# Side-chain swaps in a minibinder modelled against Imm1

The target is the immunity protein Imm1 from Actinomycetes, and the sequence used may represent one domain of it. The site combines strand residues, many of them aromatic or hydrophobic, with loops rich in acidic side chains.

Target sequence: MVISALVHDQFHHVESWDDVDRVIDEAIDCSLPGSADAPLPPGEVAQFYCAAQPWTDEVLEWAPDNFLQLASNPSAGYAALTWMGFRGEATMETFVSFGMDAPLSTPPRLVIDPGYPYDHDPRSALPLEQARIAVREFCRTGGARPQSVTWVRGDFTGAILQPLPDIVA

The binder is a 72-residue miniprotein that meets this site with two helices.

Starting sequence: SLVRLFQELPRFFTRALRDVQAAVAAANAATGSEEDRRRNEEFLDEARAELMESYVRQRNELKELAKELKKR

Computed backbone of the complex, before any changes:
């Protein structure tokens, strides 16, 4: 099994656990800095895919159907996760991390797409180390939705559906 | 490259849906009518479903295109 990780707009294709851990650390530790107009750092987004081969232009016919997106902000100490998977040919399921019932008084900035003005719901925030464990679990299981965190149904933008769906593991 | 198109596709639909969500939030803030808010939320639910269906369709079309290119 090969992990294809998109970190800082570059694909990394890794097969060993040491390399998986290194790529996860790179996704977390290289957060974009804040700016004069936005003093809190904006955070970063990375994507993780699992397949039998590296996901490149040469293997397009079986592109991975499941992926995990990590929005991390190490300066704030929080992250948010989005897991997408297909059930059958036409049904896509999206789950978003649900780390707290009530938002923090100062919500961490967890961007959905750097340079675009939308953030994850503050209730999706997880302690950073909990998110690291979940990303590692995604890689270990070959792309299954991690059981080490709690989830709610969301849309593919990371928005939590309303009315609030059941919280699941 | 097709991998880049495949990776960029959800970003396009994410931006589109988030813009609809922002417009609905603004409409809800501008009205005192609960009926208007209910109608606005129904519109958002429909837009989300249509955008998600469109993303799935285009993703599957990209997978079919990739299969056709490999046959050549």
């Amino acid at each position: 099994m090969v992990i294809s990780a998109l970190v800082h707009d570059q694909f990394h294709h890794v097969e060993s656990w040491d390399d998986v851990d290194r790529v996860i650390d790179e996704a977390i530790d290289c957060s974009l800095p804040g700016s004069a107009d936005a003093p809190l750092p904006p955070g970063e987004v990375a994507q993780f895919y699992c397949a039998a081969q590296p996901w490149t232009d040469e293997v397009l016919e079986w592109a991975p159907d499941n992926f995990l997106q990590l929005a991390s902000n190490p300066s704030a100490g929080y992250a948010a996760l989005t897991w997408m998977g297909f059930r059958g040919e036409a049904t896509m399921e999206t789950f978003v991390s649900f780390g707290m019932d009530a938002p923090l008084s100062t919500p961490p900035r967890l961007v959905i797409d750097p340079g675009y003005p939308y953030d994850h719901d503050p209730r999706s925030a997880l302690p950073l180390e909990q998110a690291r464990i979940a990303v590692r679990e995604f890689c270990r299981t070959g792309g299954a939705r991690p059981q080490s965190v709690t989830w709610v149904r969301g849309d593919f933008t990371g928005a939590i559906l309303q009315p609030l769906p059941d919280i699941v593991a | 490259s097709l991998v880049r198109l495949f990776q960029e596709l959800p970003r396009f639909f994410t931006r589109a849906l988030r813009d609809v969500q922002a417009a609905v939030a603004a409409a809800n803030a501008a009205t005192g009518s609960e009926e208007d808010r209910r109608r606005n939320e129904e519109f958002l639910d429909e837009a989300r479903a249509e955008l998600m269906e469109s993303y799935v369709r285009q993703r599957n079309e990209l997978k079919e295109l990739a299969k056709e290119l490999k046959k050549r």

All structures and binding effects described here are computational predictions, not measurements. Each round makes one or more swaps in the binder and compares the variant with the current lead, initially the starting design.

## The charged contacts and the middle of helix 1

Round 1 combines Leu2→Val, Arg15→Gly and Arg48→Ile, and association with the target is predicted to be strongly disfavored. The variant cannot be placed reliably on Imm1. In the lead, Leu2 touches target Leu60, Arg15 pairs with target Asp113 and lies against Tyr116, and Arg48 pairs with target Asp155. Removing both positive charges is a plausible cause, although glycine can also destabilize a helix.

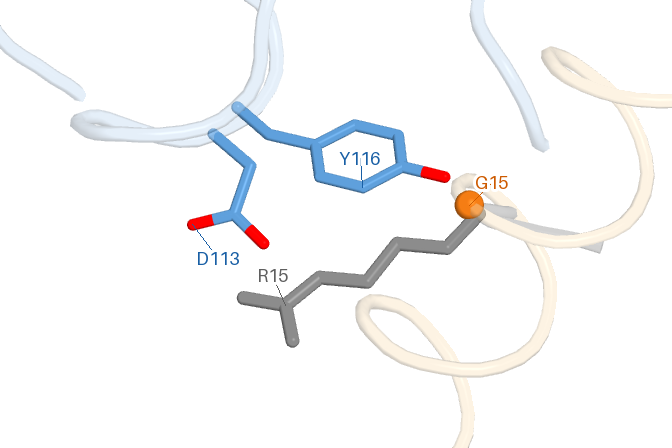
Arg15→Gly, overlaid on the earlier pose near target Asp113 and Tyr116; close-ups show old side chains in gray, new ones in orange and target residues in blue. Each close-up shows one of several predicted models, with close polar atoms joined by dashes; the text counts only contacts that most of the models share.

Round 2 tests Arg18→His, which computationally binds about as well as the current lead and is not kept. Histidine still contacts target Tyr118 and Thr157 but lacks the arginine's hydrogen bonds to Thr157. Binder Asp19 loses its bond to Tyr118, while binder Gln21 gains one to Thr157, which may compensate.

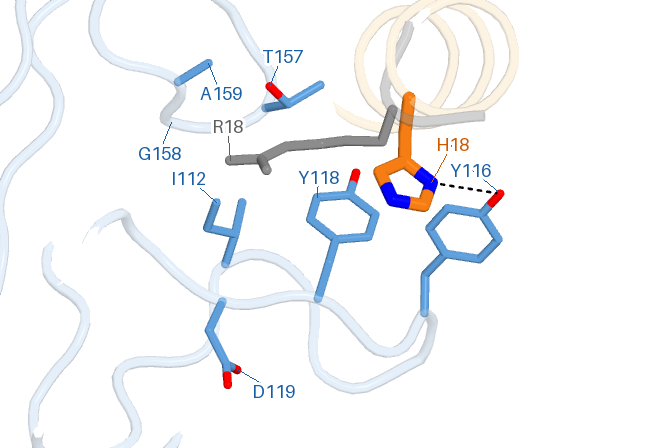
Arg18→His beside target Tyr116, Tyr118 and Thr157.

In round 3, Thr14→Trp, Arg15→Thr and Arg59→Gly together lower predicted affinity sharply, leaving no dependable model of the complex. Tryptophan may be too bulky where Thr14 meets target Phe156 and Thr157. The other swaps remove the salt bridges from Arg15 to target Asp113 and from Arg59 to target Asp65, so no single cause can be assigned.

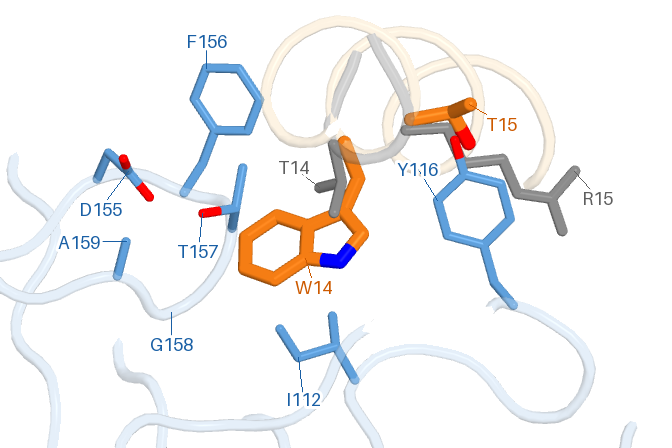
Thr14→Trp and Arg15→Thr, overlaid on the earlier pose near target Tyr116, Phe156 and Thr157.

When Thr14→Val, Val56→Leu and Ala66→Ile are made in round 4, recognition of the target is expected to deteriorate greatly. The variant's position on Imm1 is uncertain. Valine removes the hydroxyl beside target Phe156 and Thr157, while the other swaps add bulk where Val56 meets target Phe86 and Ala90 and where Ala66 meets target Leu60. Crowding is possible but not demonstrated.

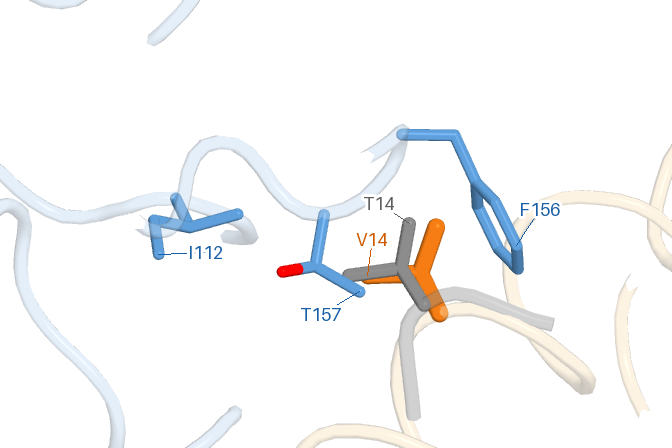
Thr14→Val near target Ile112, Phe156 and Thr157.

In round 5, Thr14→Gln makes for a better predicted binder. Glutamine retains the contacts with target Phe156 and Thr157 and adds hydrogen bonds to target Gln69 and the Phe156 backbone. Its longer, flexible side chain probably brings an amide to polar groups that threonine cannot reach. Binder Phe6 also gains contact with target Leu60, and this variant becomes the current lead.

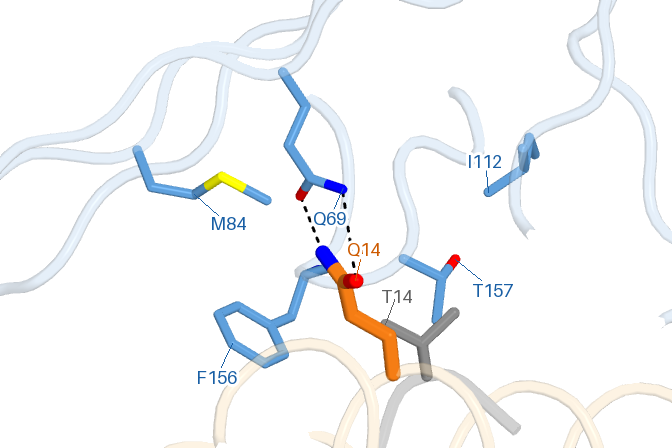
Thr14→Gln with target Gln69, Phe156 and Thr157.

## Helix 2 and the hydrophobic surface

Round 6 introduces Arg18→His, Ala49→Asp and Val56→Ala, and modelled association is heavily disfavored relative to the current lead. No trustworthy binding arrangement emerges. In the lead, Arg18 bonds to the backbone of target Thr157, Ala49 has no persistent target contact, and Val56 rests against target Phe86. Since histidine 18 is tolerated in round 2, suspicion falls more on the added negative charge or the shortened side chain at 56.

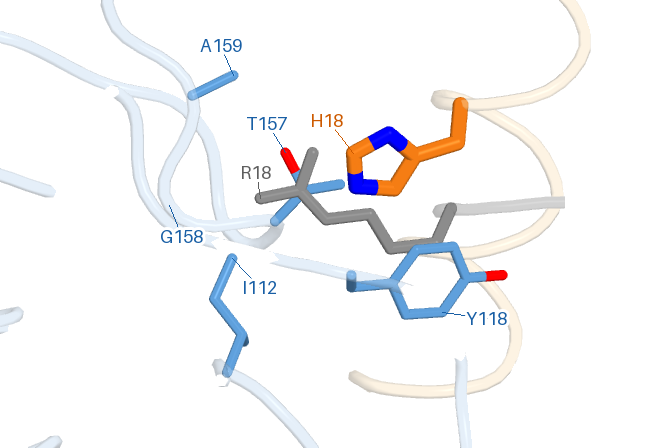
Arg18→His near target Tyr118 and Thr157.

The round 7 variant, carrying Phe13→Val, Ala66→Ser and Lys70→Ala, is computed to bind far less favorably, and its placement is unresolved. The swaps remove an aromatic partner of target Phe156, put a hydroxyl beside target Leu60, and eliminate the lysine that pairs with target Glu61 and bonds to the Glu58 backbone. Any of these could contribute.

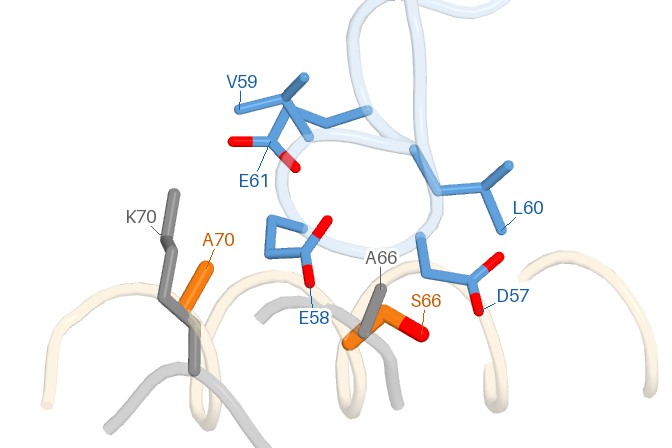
Lys70→Ala and Ala66→Ser, overlaid on the earlier pose near target Glu58, Leu60 and Glu61.

Round 8 isolates Val56→Ala, which greatly reduces predicted affinity and yields no reliable complex. With the surrounding residues as they stand, valine's contact with target Phe86 appears to matter, and alanine may leave a gap. This swap could by itself account for round 6.

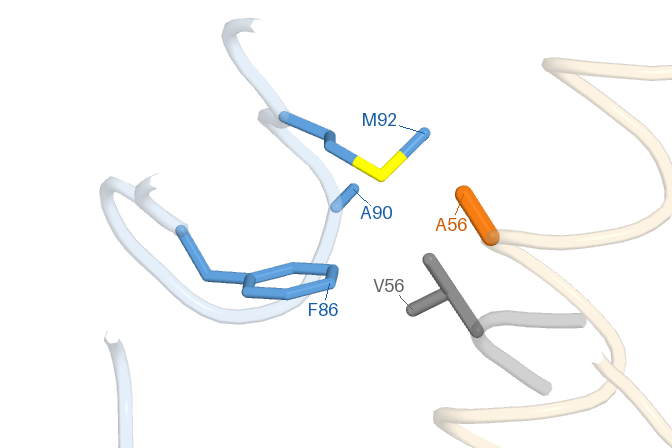
Val56→Ala near target Phe86, Ala90 and Met92.

With Tyr55→Ser in round 9, predicted recognition deteriorates severely, and the model finds no settled way to dock the binder. Tyr55 lies against target Met92 and Phe156 in the lead. Serine is small and polar, so it probably cannot cover this hydrophobic patch as an aromatic ring does.

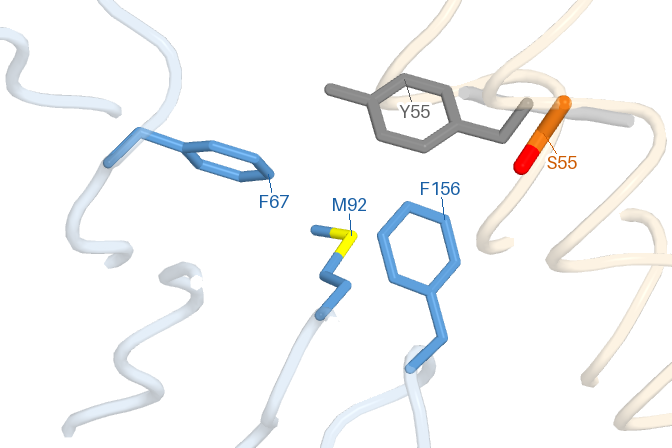
Tyr55→Ser, overlaid on the earlier pose near target Phe67, Met92 and Phe156.

In round 10, Pro10→Leu, Val56→Ala and Arg59→His make for a better binder in the prediction, and all are carried forward. Leu10 keeps proline's contact with target Phe67 and also reaches Met84; leucine is generally better suited to a helix as well. His59 gives up the arginine's bonds to the backbone of target Pro64 and Asp65 and instead lies against Phe86. Ala56 now meets target Ala90, Thr91 and Met92.

The alanine that is so costly in round 8 is therefore accommodated here. One interpretation is that His59 takes over the Phe86 contact from valine, although the contribution of each swap is not isolated.

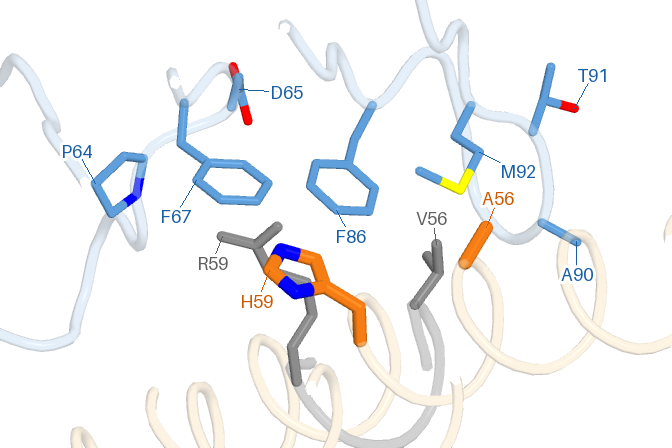
Arg59→His and Val56→Ala among target Pro64, Asp65, Phe86, Ala90 and Met92.

Round 11 tests His59→Ile, and association is predicted to be disfavored relative to the new lead. Isoleucine still touches target Phe86, and binder Val3 gains contact with target Leu60, so the contacts do not explain the decline. A flat, polar ring may suit this spot better than a branched hydrocarbon.

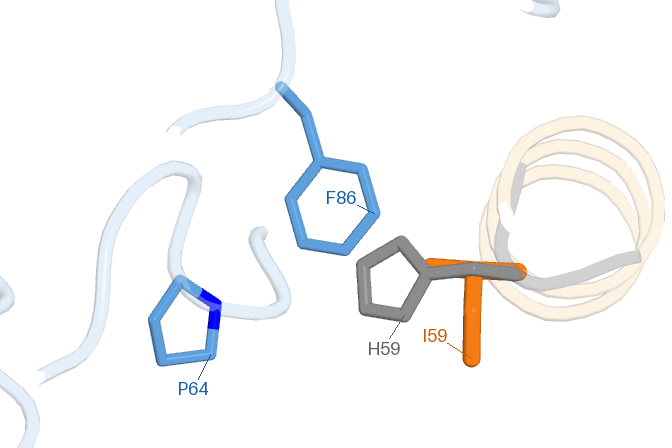
His59→Ile beside target Pro64 and Phe86.

## The chain ends and the binding face of helix 1

Round 12 combines Leu2→Ile, Arg18→His and Arg72→Gln. Computationally, this variant binds more favorably, and it becomes the current lead. Ile2 preserves both the backbone hydrogen bond to target Asp57 and the contact with Leu60, while position 72 has no lasting target contact before or after. His18 lies against target Tyr116 and Tyr118, whereas arginine meets Tyr118 and Thr157. Binder Gln21 gains contact with Thr157, and binder Asp19 loses its bond to Tyr118. Histidine may fit well beside the tyrosines, but it is neutral alone in round 2, so the source of the gain is unclear.

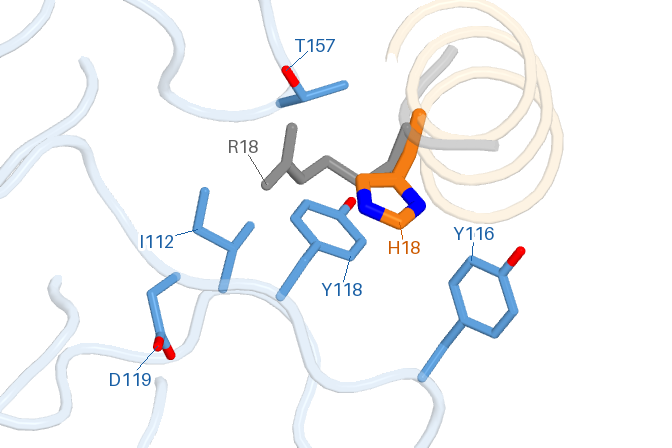
Arg18→His with target Tyr116, Tyr118 and Thr157.

In round 13, Leu10→Pro, Gln14→Arg and Glu53→Gln lower predicted affinity substantially. Arg14 forms a salt bridge with target Asp113 and hydrogen bonds to Gln69 and the Phe156 backbone, and Gln53 sits more firmly against target Ala90. However, Pro10 loses leucine's contacts with target Phe67 and Met84. Hydrogen bonds also disappear between binder Arg4 and target Asp9, binder Gln7 and target Tyr49, and binder Asp19 and target Tyr116. The new polar contacts apparently do not offset a less well seated helix 1.

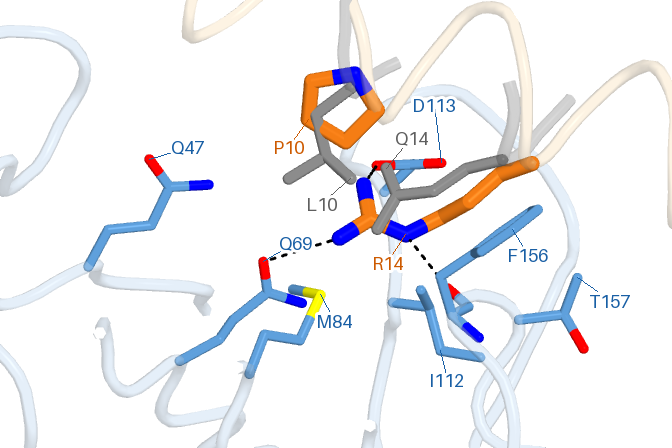
Gln14→Arg and Leu10→Pro near target Gln69, Met84, Asp113 and Phe156.

With Phe6→Met, Phe13→Leu and Arg57→Met in round 14, recognition is expected to weaken. Met6 retains contact with target Trp55 but not Ala63, while Leu13 and Met57 keep their respective target partners, Phe156 and Ala90. The backbone hydrogen bonds from binder Ile2 and Val3 to target Asp57 are lost, although binder His59 gains one to the target Pro64 backbone. The aromatic rings may hold helix 1 in place better than their replacements.

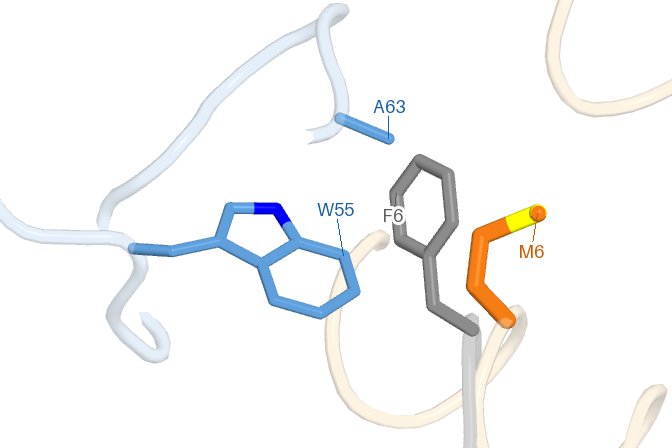
Phe6→Met beside target Trp55 and Ala63.

In round 15, Arg15→Met, Leu17→Met and Glu53→Ala make for a much worse predicted binder. Met15 still lies against target Tyr116 but cannot form the salt bridge with Asp113. Met17 keeps leucine's contacts with target Asp155, Phe156 and Thr157, and Ala53 loses only a marginal contact with target Ala90. Binder Arg4 also parts from target Asp9. The lost charge pairs are the likeliest explanation, although the swaps are not separated.

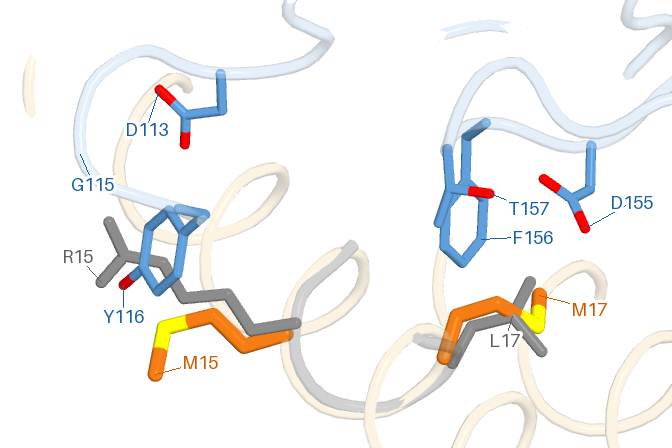
Leu17→Met and Arg15→Met near target Asp113, Tyr116, Asp155 and Phe156.

## What the predictions favor at this site

The best design is the round 12 variant, which is predicted to bind far better than the start and has a confidently modelled interface. It carries Leu2→Ile, Pro10→Leu, Thr14→Gln, Arg18→His, Val56→Ala, Arg59→His and Arg72→Gln.

Final sequence: SIVRLFQELLRFFQRALHDVQAAVAAANAATGSEEDRRRNEEFLDEARAELMESYARQHNELKELAKELKKQ

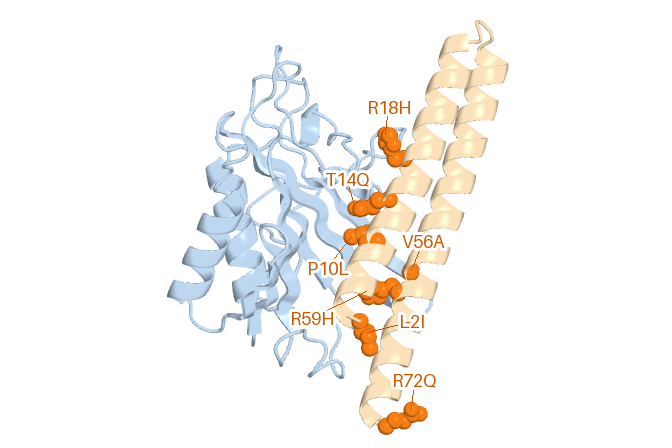
The final complex, with the target in pale blue, the binder in pale orange and side chains that differ from the start as orange spheres.

The predictions favor a hydrophobic center with polar contacts along its edges. Binder Phe6 covers target Trp55, Leu10 meets Phe67 and Met84, and Phe13, Leu17, Met52 and Tyr55 gather around target Phe156. Single swaps give the clearest support for a large side chain such as tyrosine at 55, glutamine over threonine at 14, where it bonds to the target backbone, and histidine over isoleucine at 59. Position 18 accepts arginine or histidine.

At the edges, the models favor keeping binder Arg4, Arg15, Arg48 and Lys63 opposite target Asp9, Asp113, Asp155 and Asp65, respectively. Every variant lacking Arg15 fares far worse, though each carries other swaps too.

The predictions argue against stripping these charges, shrinking the aromatic residues or returning proline to position 10. Alanine at 56 should not be introduced alone, since it is favored only in the company of Leu10 and His59.